# Fitting a nanobody to a UPF0033 domain

A surface that mixes exposed hydrophobic side chains, acidic groups and open backbone poses a double problem. A binder has to cover the greasy parts while compensating the polar atoms for the water they lose. Such a site, built largely from helices and loops, was offered here by a UPF0033 domain-containing protein from an unclassified Bacteroidota bacterium.

Target sequence: MKLITANEVLNLKGVPCPQNSAKALLKLASMDFNEILEIIIDDGEPKENVPSSIESDENYKVITLKKYEDNSWHLLVKVIQ

Starting nanobody: QVQLVESGGGLVQAGGSLRLSCAASGFTVSLIRVAWYRQAPGKEREWVAAIFGRSGTTKYADSVKGRFTISRDNAKNTVYLQMNSLKPEDTAVYYCYVVLEGRYWGQGTQVTVSA

Structure prediction before any mutation:
Amino acid sequence: MKLITANEVLNLKGVPCPQNSAKALLKLASMDFNEILEIIIDDGEPKENVPSSIESDENYKVITLKKYEDNSWHLLVKVIQ
Amino acid sequence: QVQLVESGGGLVQAGGSLRLSCAASGFTVSLIRVAWYRQAPGKEREWVAAIFGRSGTTKYADSVKGRFTISRDNAKNTVYLQMNSLKPEDTAVYYCYVVLEGRYWGQGTQVTVSA
């Protein structure tokens, strides 16, 4: 049913905190209004910290956060302002 | 190192105009989203406008749409906020802001709009 497709994908598996959040924010800063970034992160601290770092800005919206079979998490982030 | 320096603030009568400048260094304004925020006395800092790096797309808060225009001069690595039809409610310190590997704010420039 989903009509949400990512414009870009950023794979951060194996990237520890806080470098994963820094890389995600830097990538989002280069993206255009209304674009969606899919971010792939490890379970544990990254799954908690990366979405929190992004949502602390009113410029972005975390649309979904889903766990995959390889135990990674995929989040979709929309650039809203 | 990343640095943002605002200028162009001042005292203006209601209905007047001002143009703010945000001189940036340590990154390229044509590649990175740059925003203006403002903070009135006793209030929280609020988003005003943004210009997106690749497309040059501009977005505005409802309270300033039609009156304010964000723009940039890539050769000078500078972002502007043209403020027209100013109201006393626009009185605030205006800041430019970027998110790179971290969050960066300028020092701010005071805009005061008298009735």
């Amino acid at each position: 049913m989903k009509l949400i497709t990512a414009n870009e994908v950023l794979n951060l598996k194996g990237v520890p905190c806080p470098q994963n959040s820094a890389k995600a924010l830097l990538k989002l800063a280069s993206m255009d209004f209304n674009e969606i970034l899919e971010i792939i992160i490890d379970d544990g601290e990254p799954k908690e910290n990366v979405p929190s770092s992004i949502e602390s800005d009113e410029n972005y919206k975390v649309i979904t956060l889903k766990k995959y079979e390889d135990n990674s998490w995929h989040l979709l982030v929309k650039v809203i302002q | 190192q990343v640095q943002l320096v605002e200028s162009g603030g001042g005292l203006v009568q209601a209905g007047g105009s001002l143009r703010l400048s945000c001189a940036a260094s340590g990154f390229t304004v044509s590649l990175i989203r740059v925003a203006w925020y403002r903070q009135a006395p006793g209030k929280e800092r609020e988003w005003v406008a943004a210009i997106f790096g690749r497309s040059g797309t501009t977005k505005y808060a409802d309270s300033v749409k039609g009156r304010f225009t964000i723009s940039r001069d890539n050769a000078k690595n500078t972002v502007y906020l043209q403020m027209n039809s100013l109201k006393p409610e626009d009185t605030a310190v205006y800041y430019c802001y970027v998110v790179l590997e971290g969050r960066y704010w300028g020092q701010g420039t005071q805009v005061t709009v008298s009735a």

All structures and binding effects below were computed rather than measured, and may be mistaken. Each variant was made from the best design so far, called the baseline, and compared with it. Residues are numbered sequentially along each chain, without an antibody scheme.

## The CDR3 edge and the CDR1 contact

Predicted binding after R103K was stronger. In CDR3, the binder's Arg103 had formed a salt bridge with target Asp57 and hydrogen bonds to Ser56 and the backbone of Ser53. Lysine kept the charge but made only a hydrogen bond to the Ser56 backbone, so the contacts did not explain the gain. This variant became the baseline.

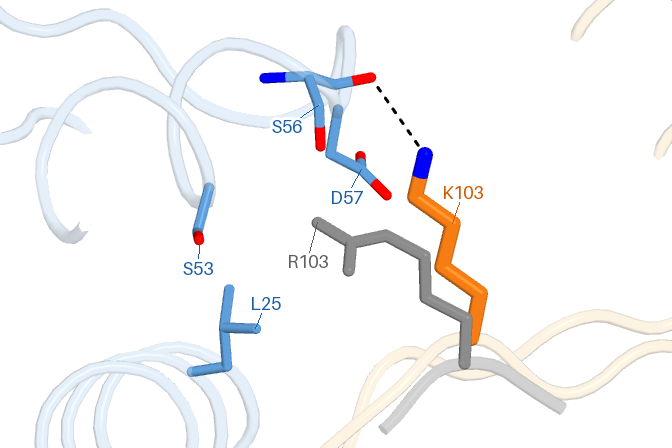
R103K, with the old side chain in gray, the new one in orange, and target Leu25, Ser53, Ser56 and Asp57 in blue. The close-ups each come from a single predicted structure, whose polar contacts are dashed; only those that persist from model to model count as bonds in the text.

The computed outcome of R33S with Y97N was a large loss of binding. Arg33 in CDR1 had paired its backbone with that of target Ala29 and hydrogen-bonded to Asn59 and the Gln81 backbone, while Tyr97 in CDR3 had bonded to target Asp57. Neither shorter replacement held a lasting contact, and the nanobody docked differently. The two changes could not be judged separately.

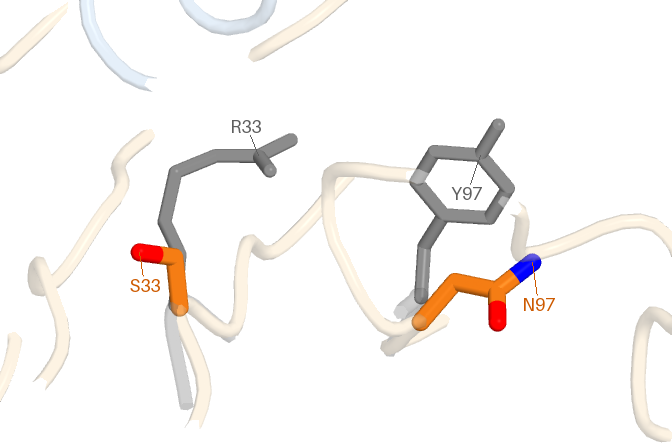
R33S and Y97N, with the old binder laid onto the new pose and no target residue near enough to draw.

For I32V in CDR1, the predicted verdict was an equivalent binder. Valine, one carbon smaller than isoleucine, still rested against target Ala29, suggesting that the extra carbon contributed little. The baseline kept Ile32.

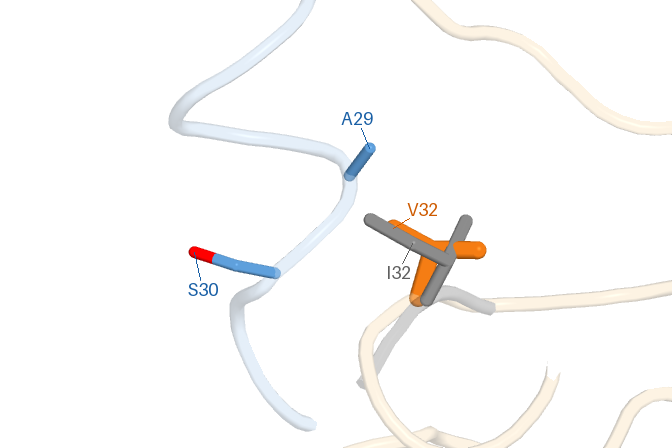
I32V beside target Ala29 and Ser30.

## CDR2 and the neighbouring CDR1 residues

When the binder took on A50L and F52L in CDR2, its engagement was predicted to be severely impaired. Its Phe52 had lain against target Asp32, Phe33, Val79 and Gln81, and its Ala50 had just grazed Gln81. The variant could not be placed reliably on the target, so crowding at position 50 and a poor fit at 52 remained only possibilities.

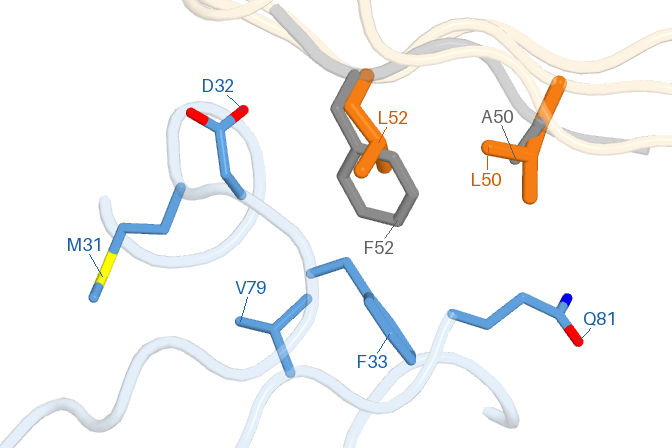
A50L and F52L with target Met31, Asp32, Phe33, Val79 and Gln81.

The variant carrying L31Y and R33H in CDR1 was set against the baseline, and its modelled binding was judged far worse. Tyrosine, like leucine, only brushed target Ala29 and Ser30. Histidine retained the bonds to the Ala29 and Gln81 backbones but lost the one to target Asn59. Its shorter reach and usually neutral ring may have mattered, although this pair did not isolate it.

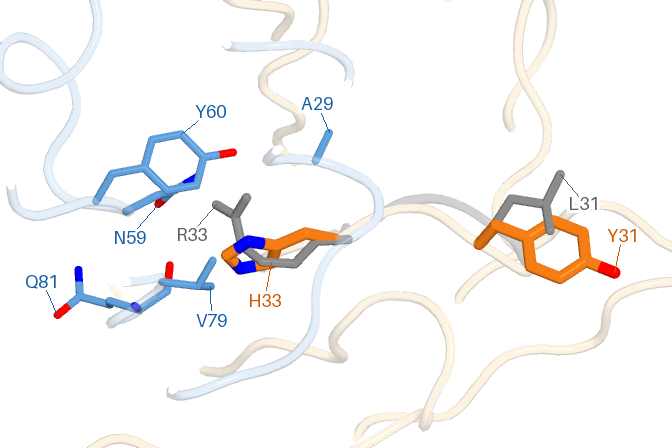
L31Y and R33H with target Ala29, Asn59, Tyr60, Val79 and Gln81.

With F52W, predicted binding came out weaker than for the baseline. Tryptophan met the same target residues as phenylalanine: Asp32, Phe33, Val79 and Gln81. The larger ring thus found no new partner and perhaps fitted less comfortably, though the contacts showed no clear cause.

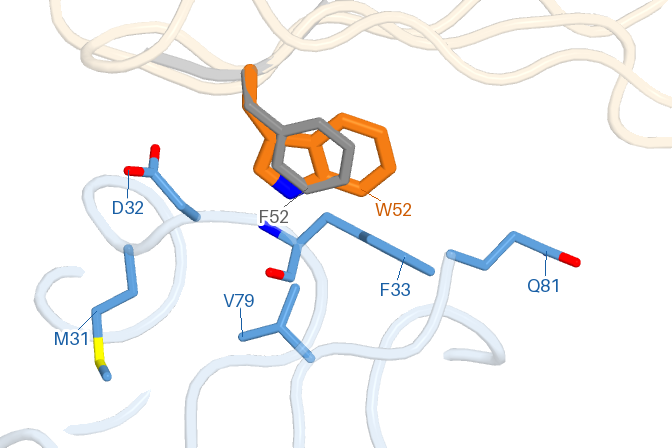
F52W among target Met31, Asp32, Phe33, Val79 and Gln81.

Binding after K59Y in CDR2 was predicted to be much weaker. Both side chains leaned on target Phe33, while the binder's Arg33 switched a hydrogen bond from target Asn59 to Tyr60. Removing a positive charge near an acidic surface could have been costly, as could exchanging a flexible chain for a rigid ring. Lys59 stayed.

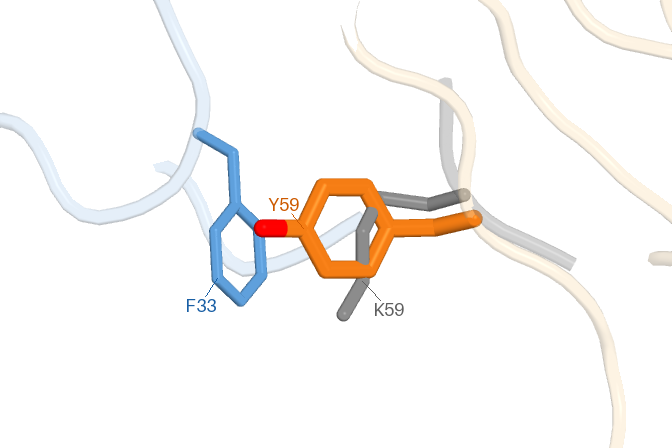
K59Y next to target Phe33.

## Along the target helix

The expected outcome of L31P in CDR1 was no real change in binding. Leucine and proline both made only glancing contact with target Ala29 and Ser30. Proline restricts the backbone and removes an amide hydrogen, and the loop apparently tolerated both effects. The change was not carried forward.

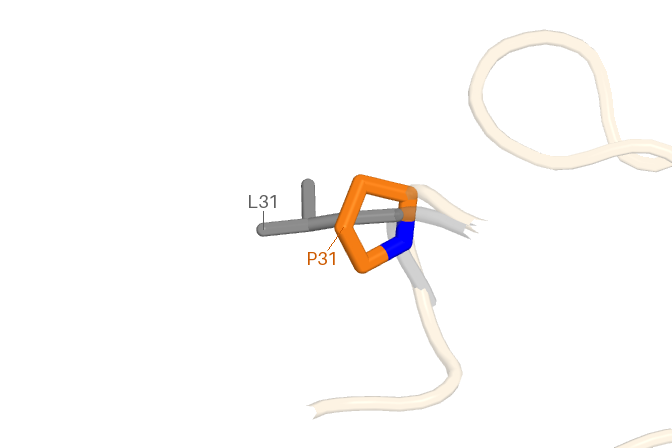
L31P, with no target residue close enough to be shown.

For L31Y with E101P, the prediction was again an equivalent binder. Tyr31 remained at the margin, and proline in CDR3 lay against target Ala22 and Leu26 as glutamate had, suggesting that this contact did not need a charge. Nearby, the binder's Val99 shifted from target Leu25 to Asp57, and its Leu100 lost contact with Leu26. The baseline stood.

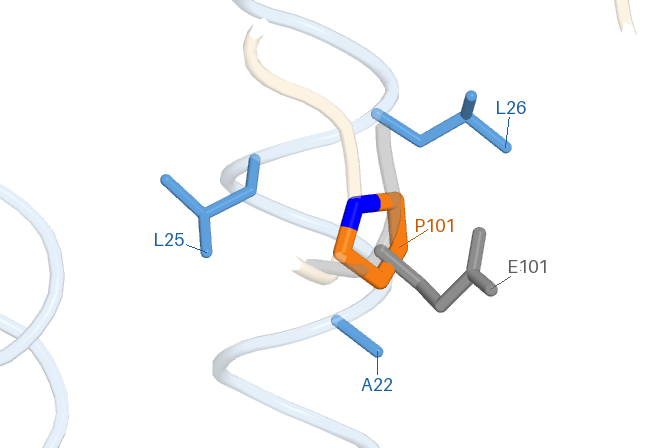
E101P beside target Ala22, Leu25 and Leu26.

When the binder took on I32L, its modelled engagement was preserved. Leucine reached target Ser30 as well as Ala29, but the binder's framework Tyr37 lost its hydrogen bond to target Glu58, and Tyr97 lost its bond to Asp57. Gains and losses may have cancelled, and Ile32 was retained.

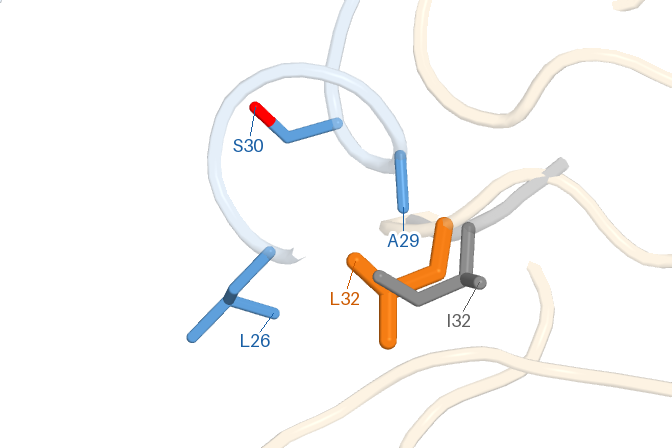
I32L with target Leu26, Ala29 and Ser30.

## The target loops around Phe33 and Asp57

The variant combining F52N and T57S in CDR2 was compared with the baseline, and its predicted binding was judged better. Asparagine gave up the ring's contacts with target Val79 and Gln81, stayed against Asp32 and Phe33, and added a hydrogen bond to the Phe33 backbone. Serine, like threonine, hardly reached Phe33.

The binder's Arg33 also rearranged, leaving target Asn59 and Gln81 to bond with the backbones of Leu28 and Met31 and lie against Phe33. Better pairing of exposed backbone plausibly explained the gain, though neither change was tested alone. Both joined Lys103 in the new baseline.

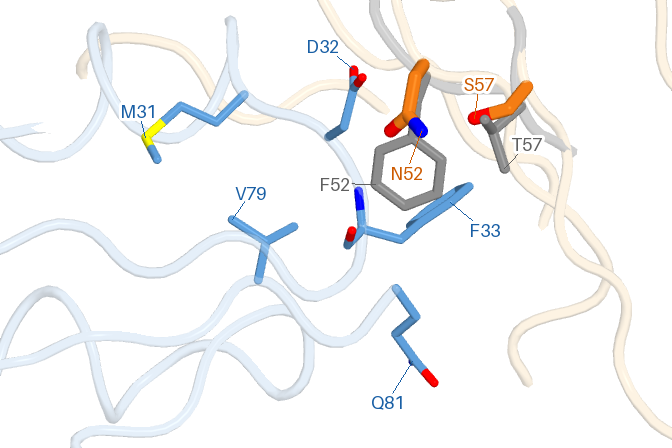
F52N and T57S with target Met31, Asp32, Phe33, Val79 and Gln81.

With R33Q, computed binding came out far weaker than for this baseline. Glutamine kept the backbone pairing with target Ala29, which needs no particular side chain, and bonded to the Gln81 backbone. However, arginine's bonds to target Tyr60 and the Leu28 and Met31 backbones disappeared, as did the bond from binder Asn52 to target Phe33. A shorter, neutral amide apparently could not replace arginine's spread of hydrogen-bond donors.

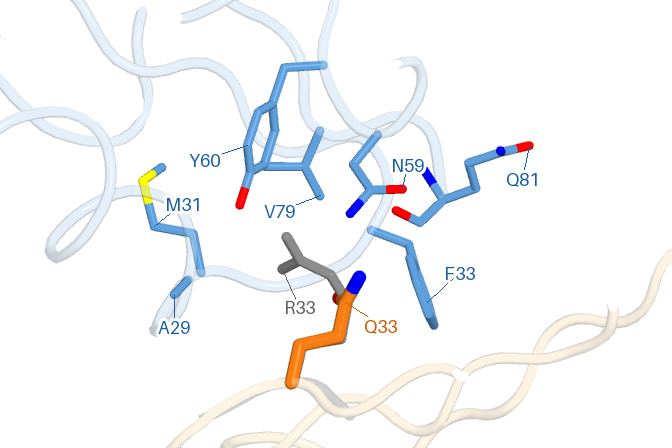
R33Q amid target residues including Ala29, Met31, Phe33, Tyr60 and Gln81.

Predicted binding after the reversal K103R was about the same. Lysine had bonded to the backbone of target Ser56 and rested on Asp57. Arginine formed a salt bridge with Asp57 and bonded to Ser56 and the Ser53 and Ile54 backbones, while binder Tyr37 lost its bond to target Glu58. Lysine stayed, but its earlier advantage seemed to depend on the rest of the design.

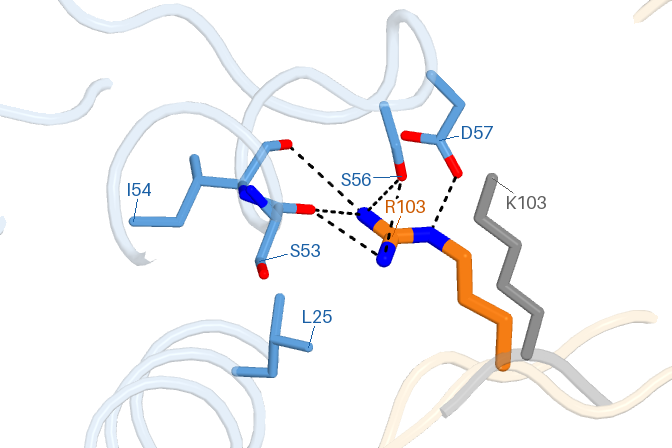
K103R with target Leu25, Ser53, Ile54, Ser56 and Asp57.

The modelled outcome of R33K was a loss of binding. Lysine lay against target Phe33 and Gln81 and bonded to the Gln81 backbone, but the links to Leu28, Met31 and Tyr60 were gone. The loss was milder than with glutamine, suggesting that positive charge helped but that arginine's flat, branched guanidinium group supplied something more.

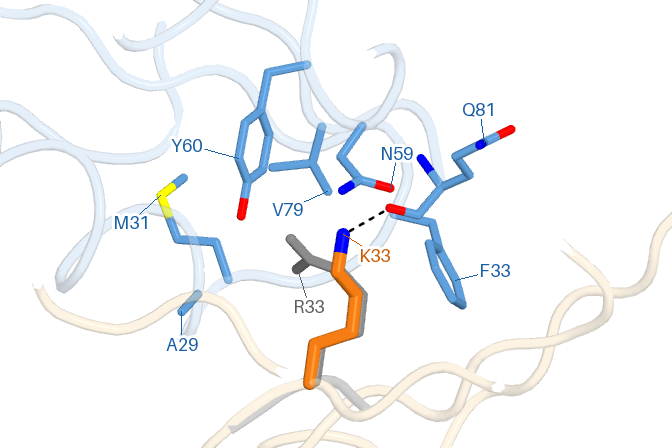
R33K near target Ala29, Met31, Phe33, Tyr60 and Gln81.

For L31I with R33K, the computed verdict was an impaired binder. Isoleucine only skimmed target Ala29 and Ser30, as leucine had, and lysine again lacked arginine's bonds to Leu28, Met31 and Tyr60. Since R33K alone had given a similar loss, it probably accounted for this one. Neither change was kept.

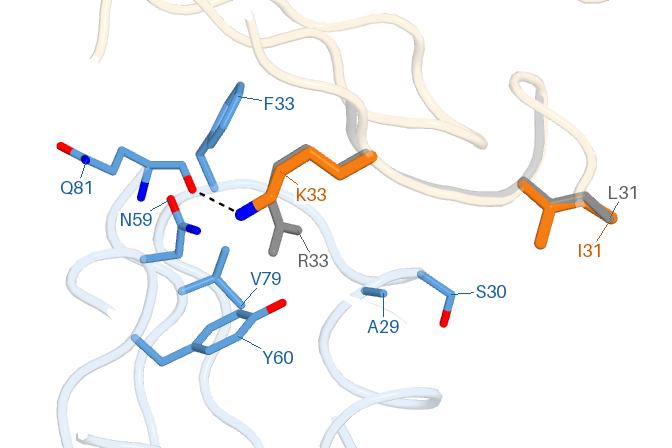
L31I and R33K with target residues including Ala29, Ser30, Phe33, Tyr60 and Gln81.

## The CDR3 and CDR2 flanks

When the binder took on V99A and E101L in CDR3, its engagement was expected to be greatly impaired. Valine had nestled against target Leu25, whereas alanine made only faint contacts there. Leucine preserved glutamate's contact with target Ala22. Because position 101 had accepted proline in an earlier variant, lost hydrophobic packing at 99 seemed the likelier cause, but this was not tested separately.

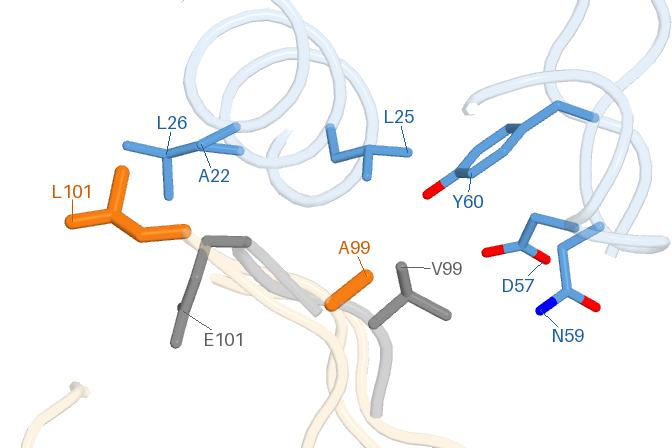
V99A and E101L with target Ala22, Leu25, Leu26, Asp57, Asn59 and Tyr60.

The N52Y variant was weighed against the baseline, and its predicted binding was judged worse. Tyrosine still touched target Asp32 and Phe33 but bonded to the backbone of Gln81 instead of Phe33. The binder's Arg33 lost its contacts with target Met31 and Phe33, suggesting that a ring at position 52 interfered with the arrangement that asparagine allowed.

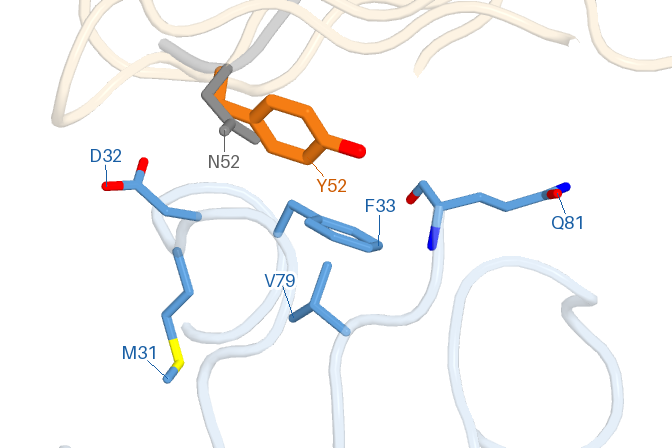
N52Y beside target Met31, Asp32, Phe33, Val79 and Gln81.

With N52K, modelled binding came out far weaker than for the baseline. Lysine ran along target Met31, Asp32 and Phe33, but lost the bond to the Phe33 backbone and formed no salt bridge with Asp32. The binder's Arg33 also let go of the Leu28 and Met31 backbones, perhaps repelled by the new positive charge. Asn52 remained.

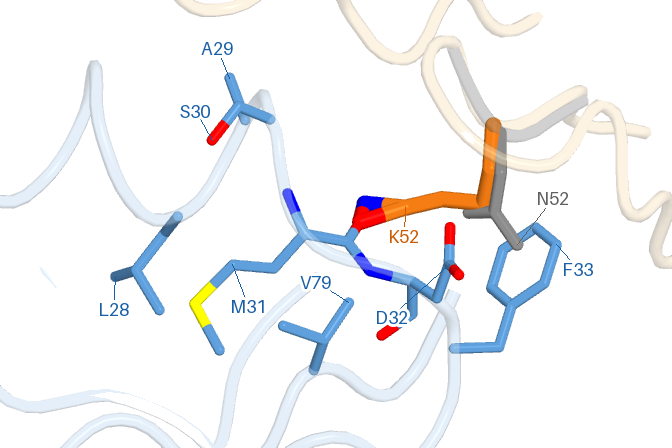
N52K with target residues including Leu28, Met31, Asp32 and Phe33.

## The interface as a whole

The best design carried F52N, T57S and R103K. It was predicted to bind far better than the starting nanobody, and its interface was modelled with confidence.

Final sequence: QVQLVESGGGLVQAGGSLRLSCAASGFTVSLIRVAWYRQAPGKEREWVAAINGRSGSTKYADSVKGRFTISRDNAKNTVYLQMNSLKPEDTAVYYCYVVLEGKYWGQGTQVTVSA

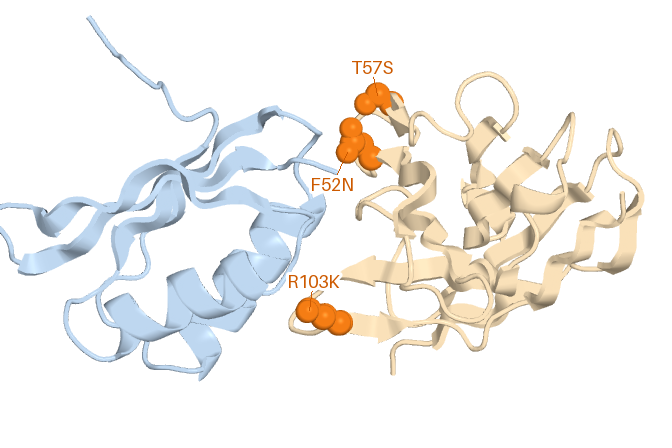
The final complex, with the target in pale blue, the binder in pale orange and the side chains changed by F52N, T57S and R103K as orange spheres.

Above all, the predictions favored arginine at binder position 33, where it bonded to the target's Leu28 and Met31 backbones and to Tyr60. Every variant that replaced it fared worse. Beside it they favored a small, neutral, polar residue, Asn52, able to bond to the backbone of target Phe33. Ser57 arrived with that change, and its own value remained unknown.

Around this core, the favored binder had Lys59 against target Phe33 and a branched hydrophobe, Val99, against target Leu25, although Val99 was only changed as part of a pair. Either lysine or arginine served at position 103 in the final setting. The binder's Tyr37 and Tyr97 bonded to the loop from target Asp57 to Asn59, and its Arg54 paired with target Glu8, but their individual contributions were not tested. Position 32 accepted similar aliphatic residues, and positions 31 and 101 appeared more permissive.

The predictions argued against aromatic bulk or positive charge at binder position 52, tyrosine at 59, any of the shorter side chains tried at 33, and probably a smaller one at 99. They favored a binder that satisfied the target's exposed backbone while keeping its hydrophobic side chains covered.